The target, an AlpA family transcriptional regulator from Pseudomonadota: MHQFDKLPDSAFVRQAQLLGSVLPFSGTTLWRMVKEAKFPSPVKLGAGVTAWRVGTVRAWLREREASAQKVVVGVDS

The starting nanobody (VHH): QVQLVESGGGMVQPGGSLRLSCAASGFPFRYINMHWVRRAPGKGPEWVSTIDSAGIETSYADSVEGRFTISRDNAKNTLYLQMNSLKPEDTALYYCAKEEWDIEKETIGYWGQGTQVTVSS

In silico complex, binder last:
Amino acid sequence: MHQFDKLPDSAFVRQAQLLGSVLPFSGTTLWRMVKEAKFPSPVKLGAGVTAWRVGTVRAWLREREASAQKVVVGVDS
Amino acid sequence: QVQLVESGGGMVQPGGSLRLSCAASGFPFRYINMHWVRRAPGKGPEWVSTIDSAGIETSYADSVEGRFTISRDNAKNTLYLQMNSLKPEDTALYYCAKEEWDIEKETIGYWGQGTQVTVSS
């Protein structure tokens, strides 16, 4: 059972909760995508905690799902 | 190219209100946390407010909390600052600013040209 799927949109998740289970790419790839504005920026919660709102991650996933369905027609790098 | 264009500034009496706008282009606005920063005459930059990419998480400097409200419209690529109960010390050039990230560290990396707010009796 995927823990992420049960969280409310208002919850926060950190990098470790995203990589490998929700997002199929490395930490290096994640931060490159954030820097390049290809993945939503996180927020800083207190005590140096960097996290993403679950609803924001879900919105990104839905955009990627829509793009993947269009990929059959053509893929841009 | 990244462009941030602020507008809505002007002259107002103490206690008055203004709404600032920032039109953003050249980047995926909806993925980016945004800030308002101001520079009073003869002073360095002062952080005013931050809003996350989704428009849900907001924060404010103590000096403006309760009086200013940051918001965004991701469909229009526009950032806003509603400024109420304005005081002479709010007089400044107000900048819209784009947050940048490098591995778990954020900076305020790109600023617009600013819009002037002048509060005088």

The site centered on target residues W31 to K44, which run from a helix through a loop into a strand. The binder's CDR1 lay along that loop and reached target W60 and E63, CDR2 faced target F12, V43 and R53, and CDR3 covered the area around target W31 and K44. Numbering is sequential along each chain, and every edit is in the binder. All structures and binding effects described here were computed, not measured.

The first mutant, W101Y, was predicted to destabilize the complex relative to the start, which remained the baseline. The CDR3 tryptophan had nestled among target W31, V34, P42, K44 and T50. Tyrosine's smaller ring may have covered that patch less well, but the mutant had no reliable pose to inspect.

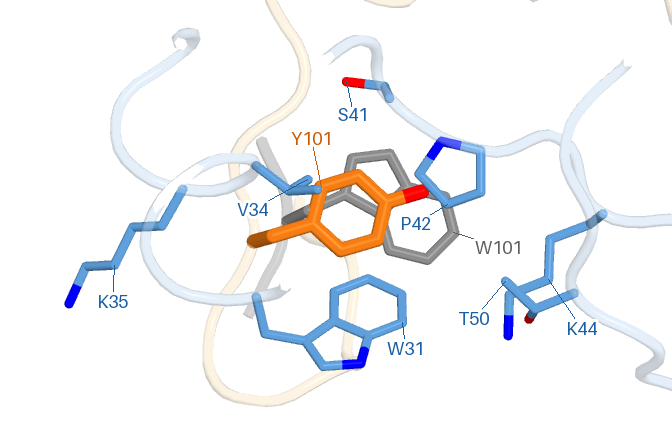
W101Y near target W31, V34, P42 and K44, with the old side chain gray, the new one orange and target residues blue. Each close-up shows one of several predicted models, with close polar atoms joined by dashes; the description keeps to bonds found in a majority of the models.

With E57L, predicted affinity increased greatly. The CDR2 glutamate had touched only target F12, whereas leucine reached both F12 and V43. A nonpolar side chain probably suited these hydrophobic neighbors better than a carboxylate, which is costly to pull out of water. E57L became part of the baseline.

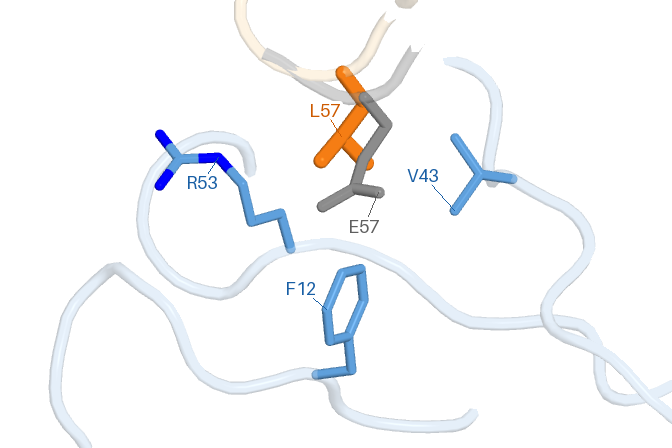
E57L beside target F12, V43 and R53.

N33Y/E104T was expected to reduce affinity sharply. Binder N33 had hydrogen-bonded to the backbone of target P42, while binder E104 had rested on target W31 and bonded to K44 through its own backbone. The mutant could not be placed with confidence. Crowding by the tyrosine is plausible, but either edit could have been responsible.

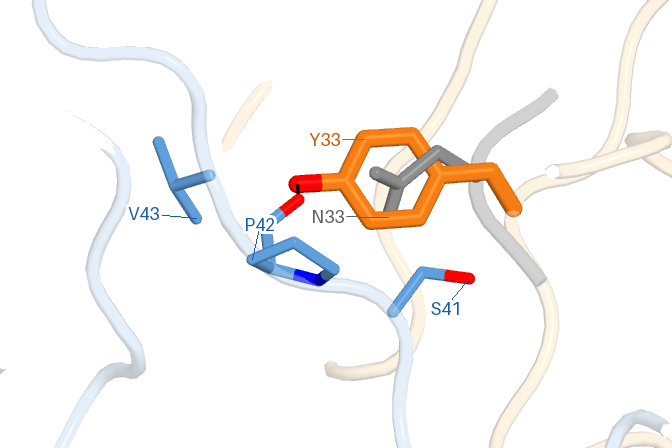
N33Y with target S41, P42 and V43.

E104F left predicted affinity essentially unchanged. Phenylalanine kept the contact with target W31 and the backbone hydrogen bond to K44, and it also reached target T50. That extra packing apparently brought no net benefit, so the baseline kept its glutamate.

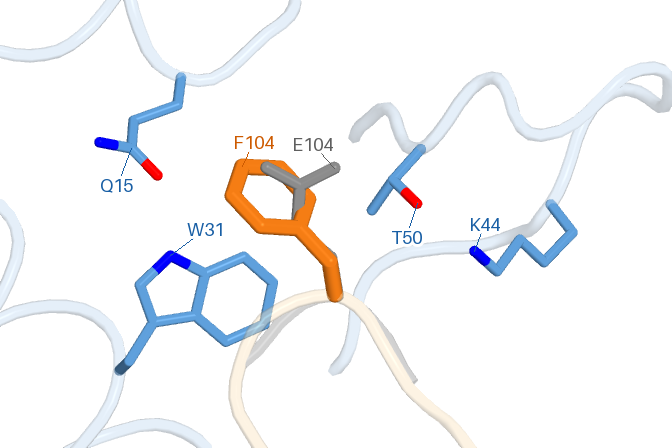
E104F among target Q15, W31, K44 and T50.

For R30K/Y31F, the predicted effect was negative. Lysine preserved the salt bridge to target E63. Phenylalanine preserved the packing against target A37 through P40 and W60, along with the backbone hydrogen bonds to S41. What disappeared was the bond from the tyrosine hydroxyl to target E63, a reasonable suspect, although the lysine may also have contributed.

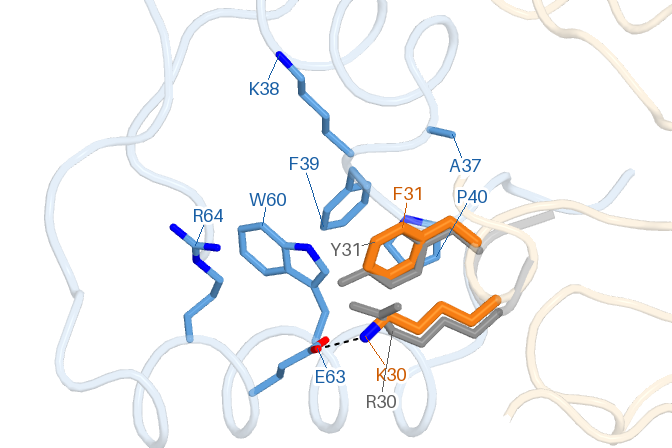
R30K/Y31F facing target A37 through P40, W60 and E63.

R30S/W101Y was predicted to destabilize the complex severely, and no dependable pose emerged. Serine is short and neutral, so it could not replace the salt bridge from binder R30 to target E63. That loss may have compounded the cost of shrinking the ring at position 101.

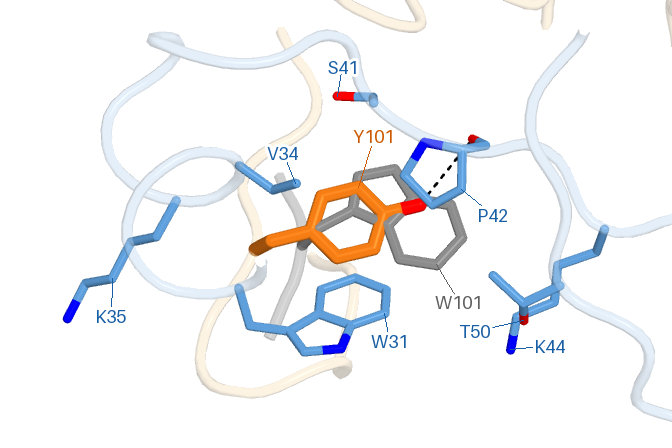
W101Y shown with target W31, V34, P42 and T50.

With W101L, predicted affinity decreased steeply. The binding geometry was too uncertain to assign new contacts. Leucine is hydrophobic but lacks the broad, flat indole that had spanned target W31, V34 and P42, which suggests that size and shape mattered here as well as hydrophobicity.

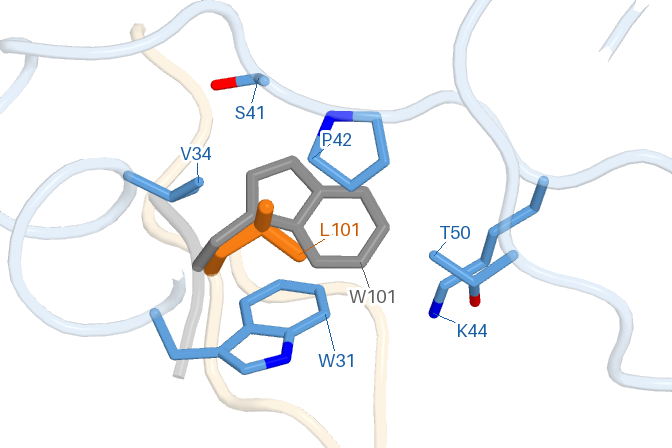
W101L amid target W31, V34, P42 and K44.

E106W was expected to reduce affinity. Tryptophan lay against target K44, as the glutamate had, but nearby binder E104 lost its backbone hydrogen bond to that lysine. The bulky ring may have nudged CDR3 out of position without finding a new partner in return.

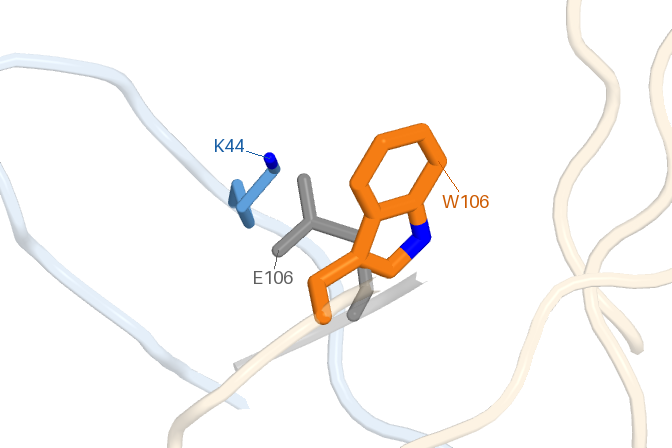
E106W next to target K44.

I56A/W101Y had a strongly negative predicted effect. Alanine still touched target R53. Tyrosine kept target W31, V34 and P42, adding S41 and a hydrogen bond to the P42 backbone, but gave up K44 and T50. Elsewhere, binder Y31 left target A37, binder I103 left target W31, and binder E104 lost its backbone bond to K44. New salt bridges from binder D102 and E106 to target K35 and K44, respectively, seemingly could not make up for the disturbed packing.

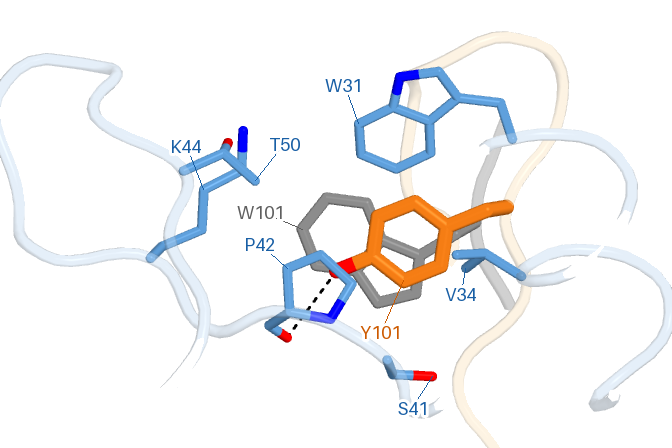
W101Y alongside target W31, V34, S41 and P42.

N33G/I103N was expected to reduce affinity substantially. Glycine lost the hydrogen bond to the target P42 backbone and only grazed S41, while asparagine put a polar group against target W31, where isoleucine had been. Binder E106 also left target K44, although binder E99 and E104 gained hydrogen bonds to target S41 and Q15, respectively. Both edits had plausible costs, which this pairing could not separate.

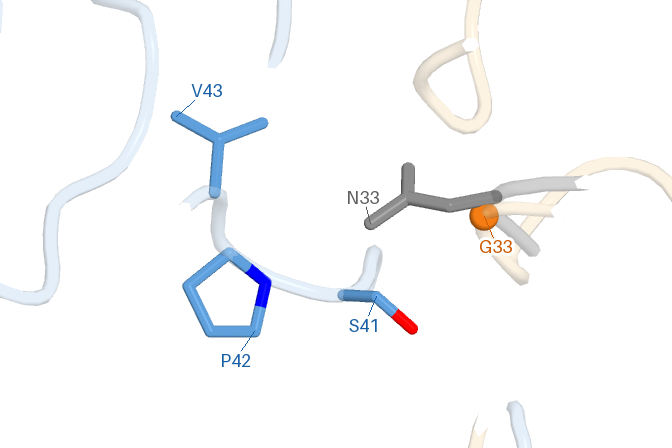
N33G near target S41, P42 and V43.

P28T/E104Y was predicted to stabilize the complex. In CDR1, threonine kept proline's contact with target A37 and added a hydrogen bond to its backbone. In CDR3, tyrosine retained the contact with target W31 and the backbone bond to K44, reached T50, and hydrogen-bonded to Q15. Phenylalanine had packed similarly to no advantage, so the new hydrogen bonds are a likely explanation, though neither edit was tested alone. Both joined E57L in the baseline.

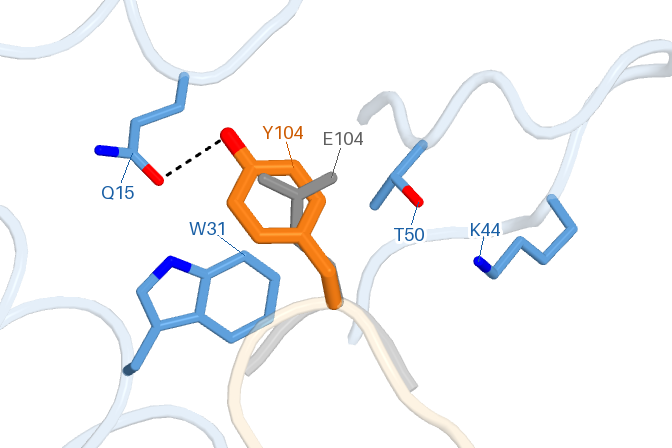
E104Y with target Q15, W31, K44 and T50.

With D52Q, predicted affinity decreased. The CDR2 aspartate had only skimmed target V43 and R53, whereas the longer glutamine packed against V43 and hydrogen-bonded to target T56. These added contacts do not explain the result.

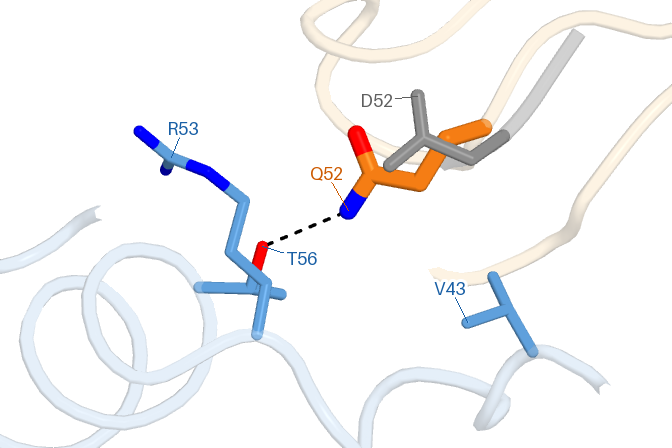
D52Q beside target V43, R53 and T56.

For D102I, the predicted effect was negative. Aspartate had made marginal contact with target W31, and isoleucine found no lasting partner. The cause is unclear from the contacts, though a branched hydrophobic residue might have been left exposed or altered the shape of CDR3.

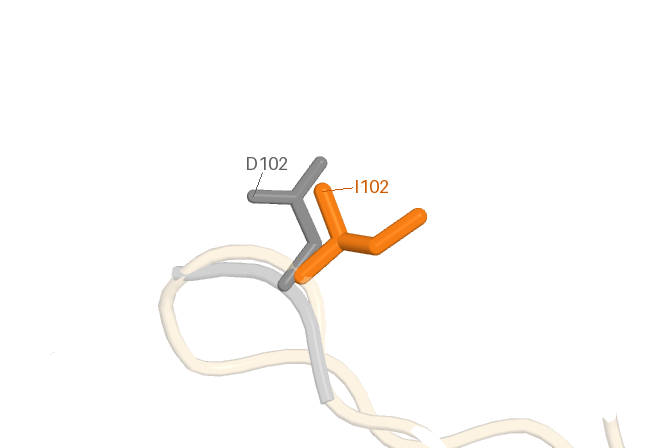
D102I, with no target residue close enough to be drawn.

R30K/D52S was predicted to destabilize the complex markedly. Lysine still formed the salt bridge to target E63, and serine brushed target V43 while losing aspartate's faint contact with R53. Such small differences hardly account for so large an effect. Arginine's geometry or a role for the aspartate in shaping CDR2 may have mattered.

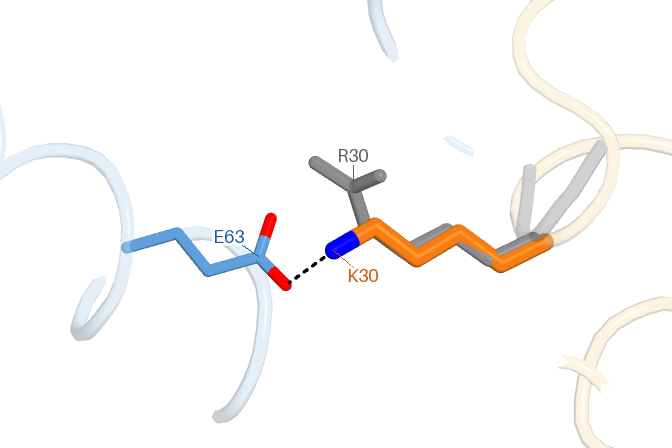
R30K opposite target E63.

Y31R was expected to reduce affinity drastically. The binder's tyrosine had lain against target A37 through P40 and W60, with hydrogen bonds to S41 and E63, and the mutant yielded no trustworthy pose. Arginine could in principle pair with target E63, but a flexible, charged chain was probably a poor substitute for the ring.

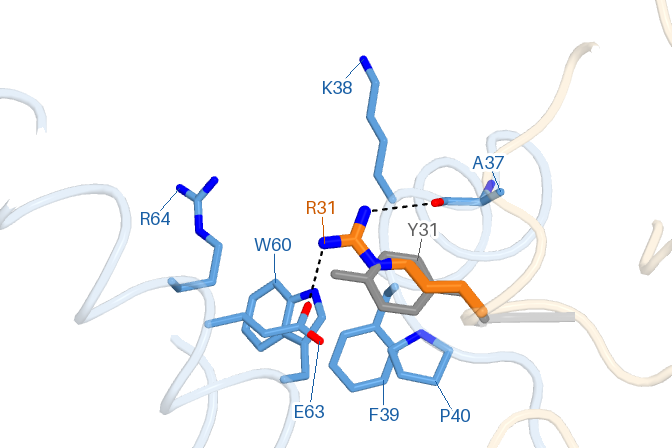
Y31R facing target A37 through P40, W60, E63 and R64.

With R30K/Y104W, predicted affinity decreased. The salt bridge to target E63 survived, as did position 104's packing against target W31 and T50 and its backbone bond to K44. Tryptophan touched target Q15 but lacked tyrosine's hydrogen bond to it. That loss may have mattered, but R30K was never tested alone, and every mutant carrying it fell behind its baseline.

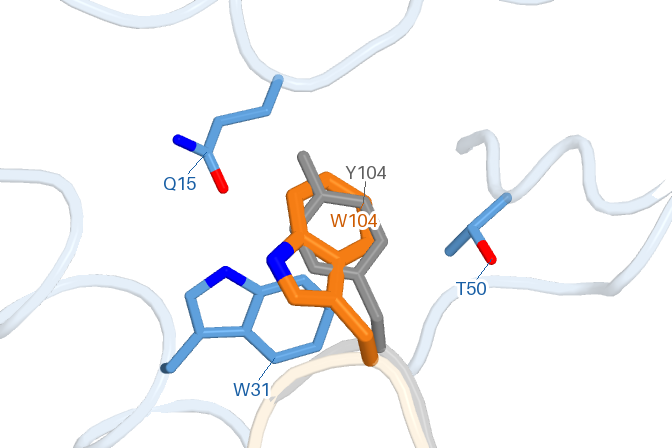
Y104W near target Q15, W31 and T50.

A54F had a negative predicted effect. The CDR2 alanine had scarcely reached target T56, while phenylalanine rested against it. No lost contact accounts for this, but a small, partly polar threonine may have offered too little surface to bury a phenyl ring.

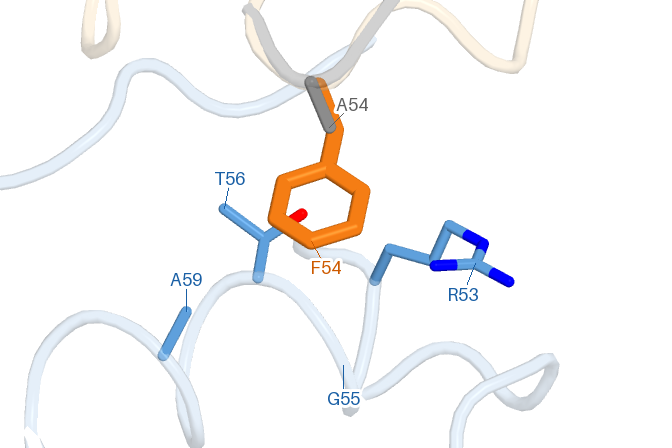
A54F with target R53, G55, T56 and A59.

E106S was expected to enhance affinity. Despite their opposite charges, the glutamate had merely leaned against target K44 in the baseline, without a salt bridge. Serine made a hydrogen bond to that lysine, so a short polar group seems to have fitted the spacing better. E106S was carried into the baseline.

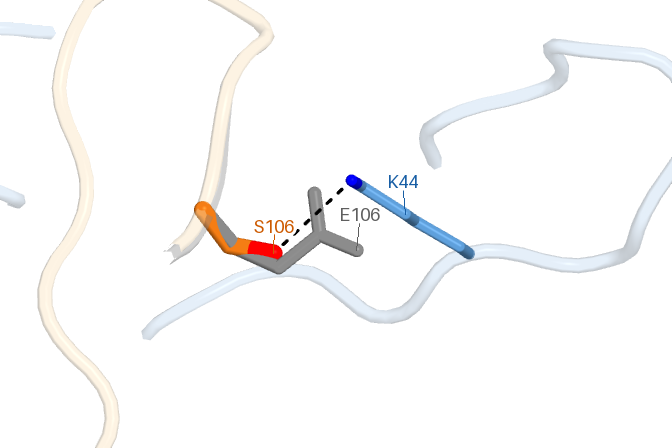
E106S next to target K44.

Y104S/S106F was predicted to destabilize the complex. Serine at 104 still touched target W31 and made backbone hydrogen bonds to K44 and T50, but lost tyrosine's bond to Q15 and its packing against T50. Phenylalanine at 106 replaced the hydrogen bond to target K44 with simple packing. Each edit removed a side-chain hydrogen bond, so both may have contributed.

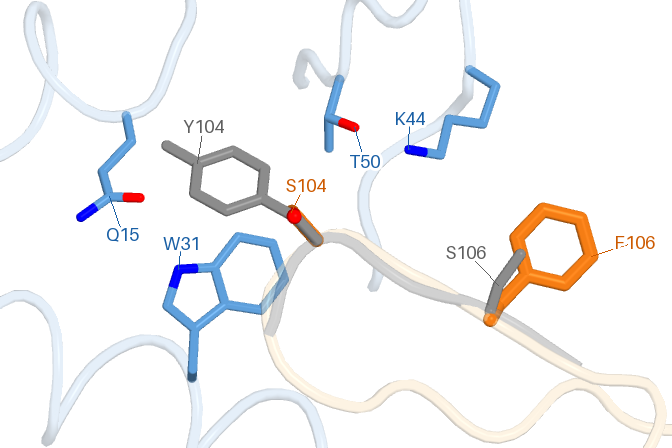
Y104S/S106F among target Q15, W31, K44 and T50.

The best design overall was P28T/E57L/E104Y/E106S, with a confidently modelled interface and a predicted affinity far above that of the start.

Its sequence: QVQLVESGGGMVQPGGSLRLSCAASGFTFRYINMHWVRRAPGKGPEWVSTIDSAGILTSYADSVEGRFTISRDNAKNTLYLQMNSLKPEDTALYYCAKEEWDIYKSTIGYWGQGTQVTVSS

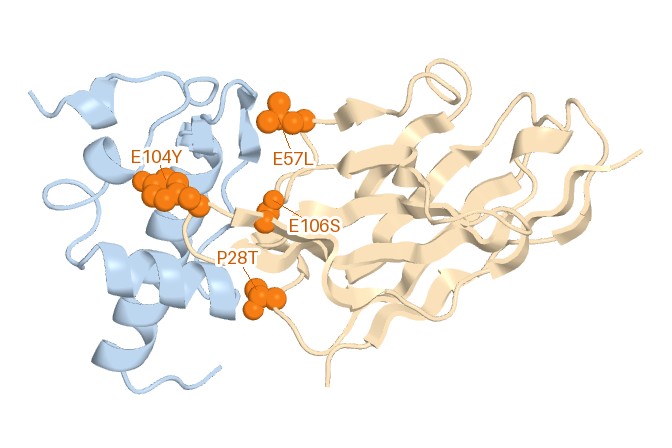
The whole final complex, with the target pale blue, the binder pale orange and the side chains that differ from the start as orange spheres.

Against this target, the predictions favor an interface built on the binder's aromatic Y31 and W101. The tyrosine covered the target's A37 to P40 loop and W60 while bonding to E63, and the tryptophan spanned the patch around target W31, V34 and P42. In CDR2 they favor a hydrophobic residue at position 57, where leucine, facing target F12 and V43, gave the only large predicted gain from a single edit.

Around that core, they favor well-placed hydroxyl groups: binder T28 toward the target A37 backbone and Y104 toward target Q15, supported as a pair, and a small S106 toward target K44. They also favor keeping binder R30 for target E63, N33 for the target P42 backbone, and the nonpolar I56 and I103 for target R53 and W31, although that evidence came only from combined edits.

The predictions argue against smaller side chains at binder position 101, arginine at 31, bulky rings at 54 or 106, and the replacements tried for D52 and D102, even though those aspartates hardly met the target. Added contact alone was a poor guide to predicted affinity, which rose when a side chain suited its neighbors and the aromatic core stayed in place.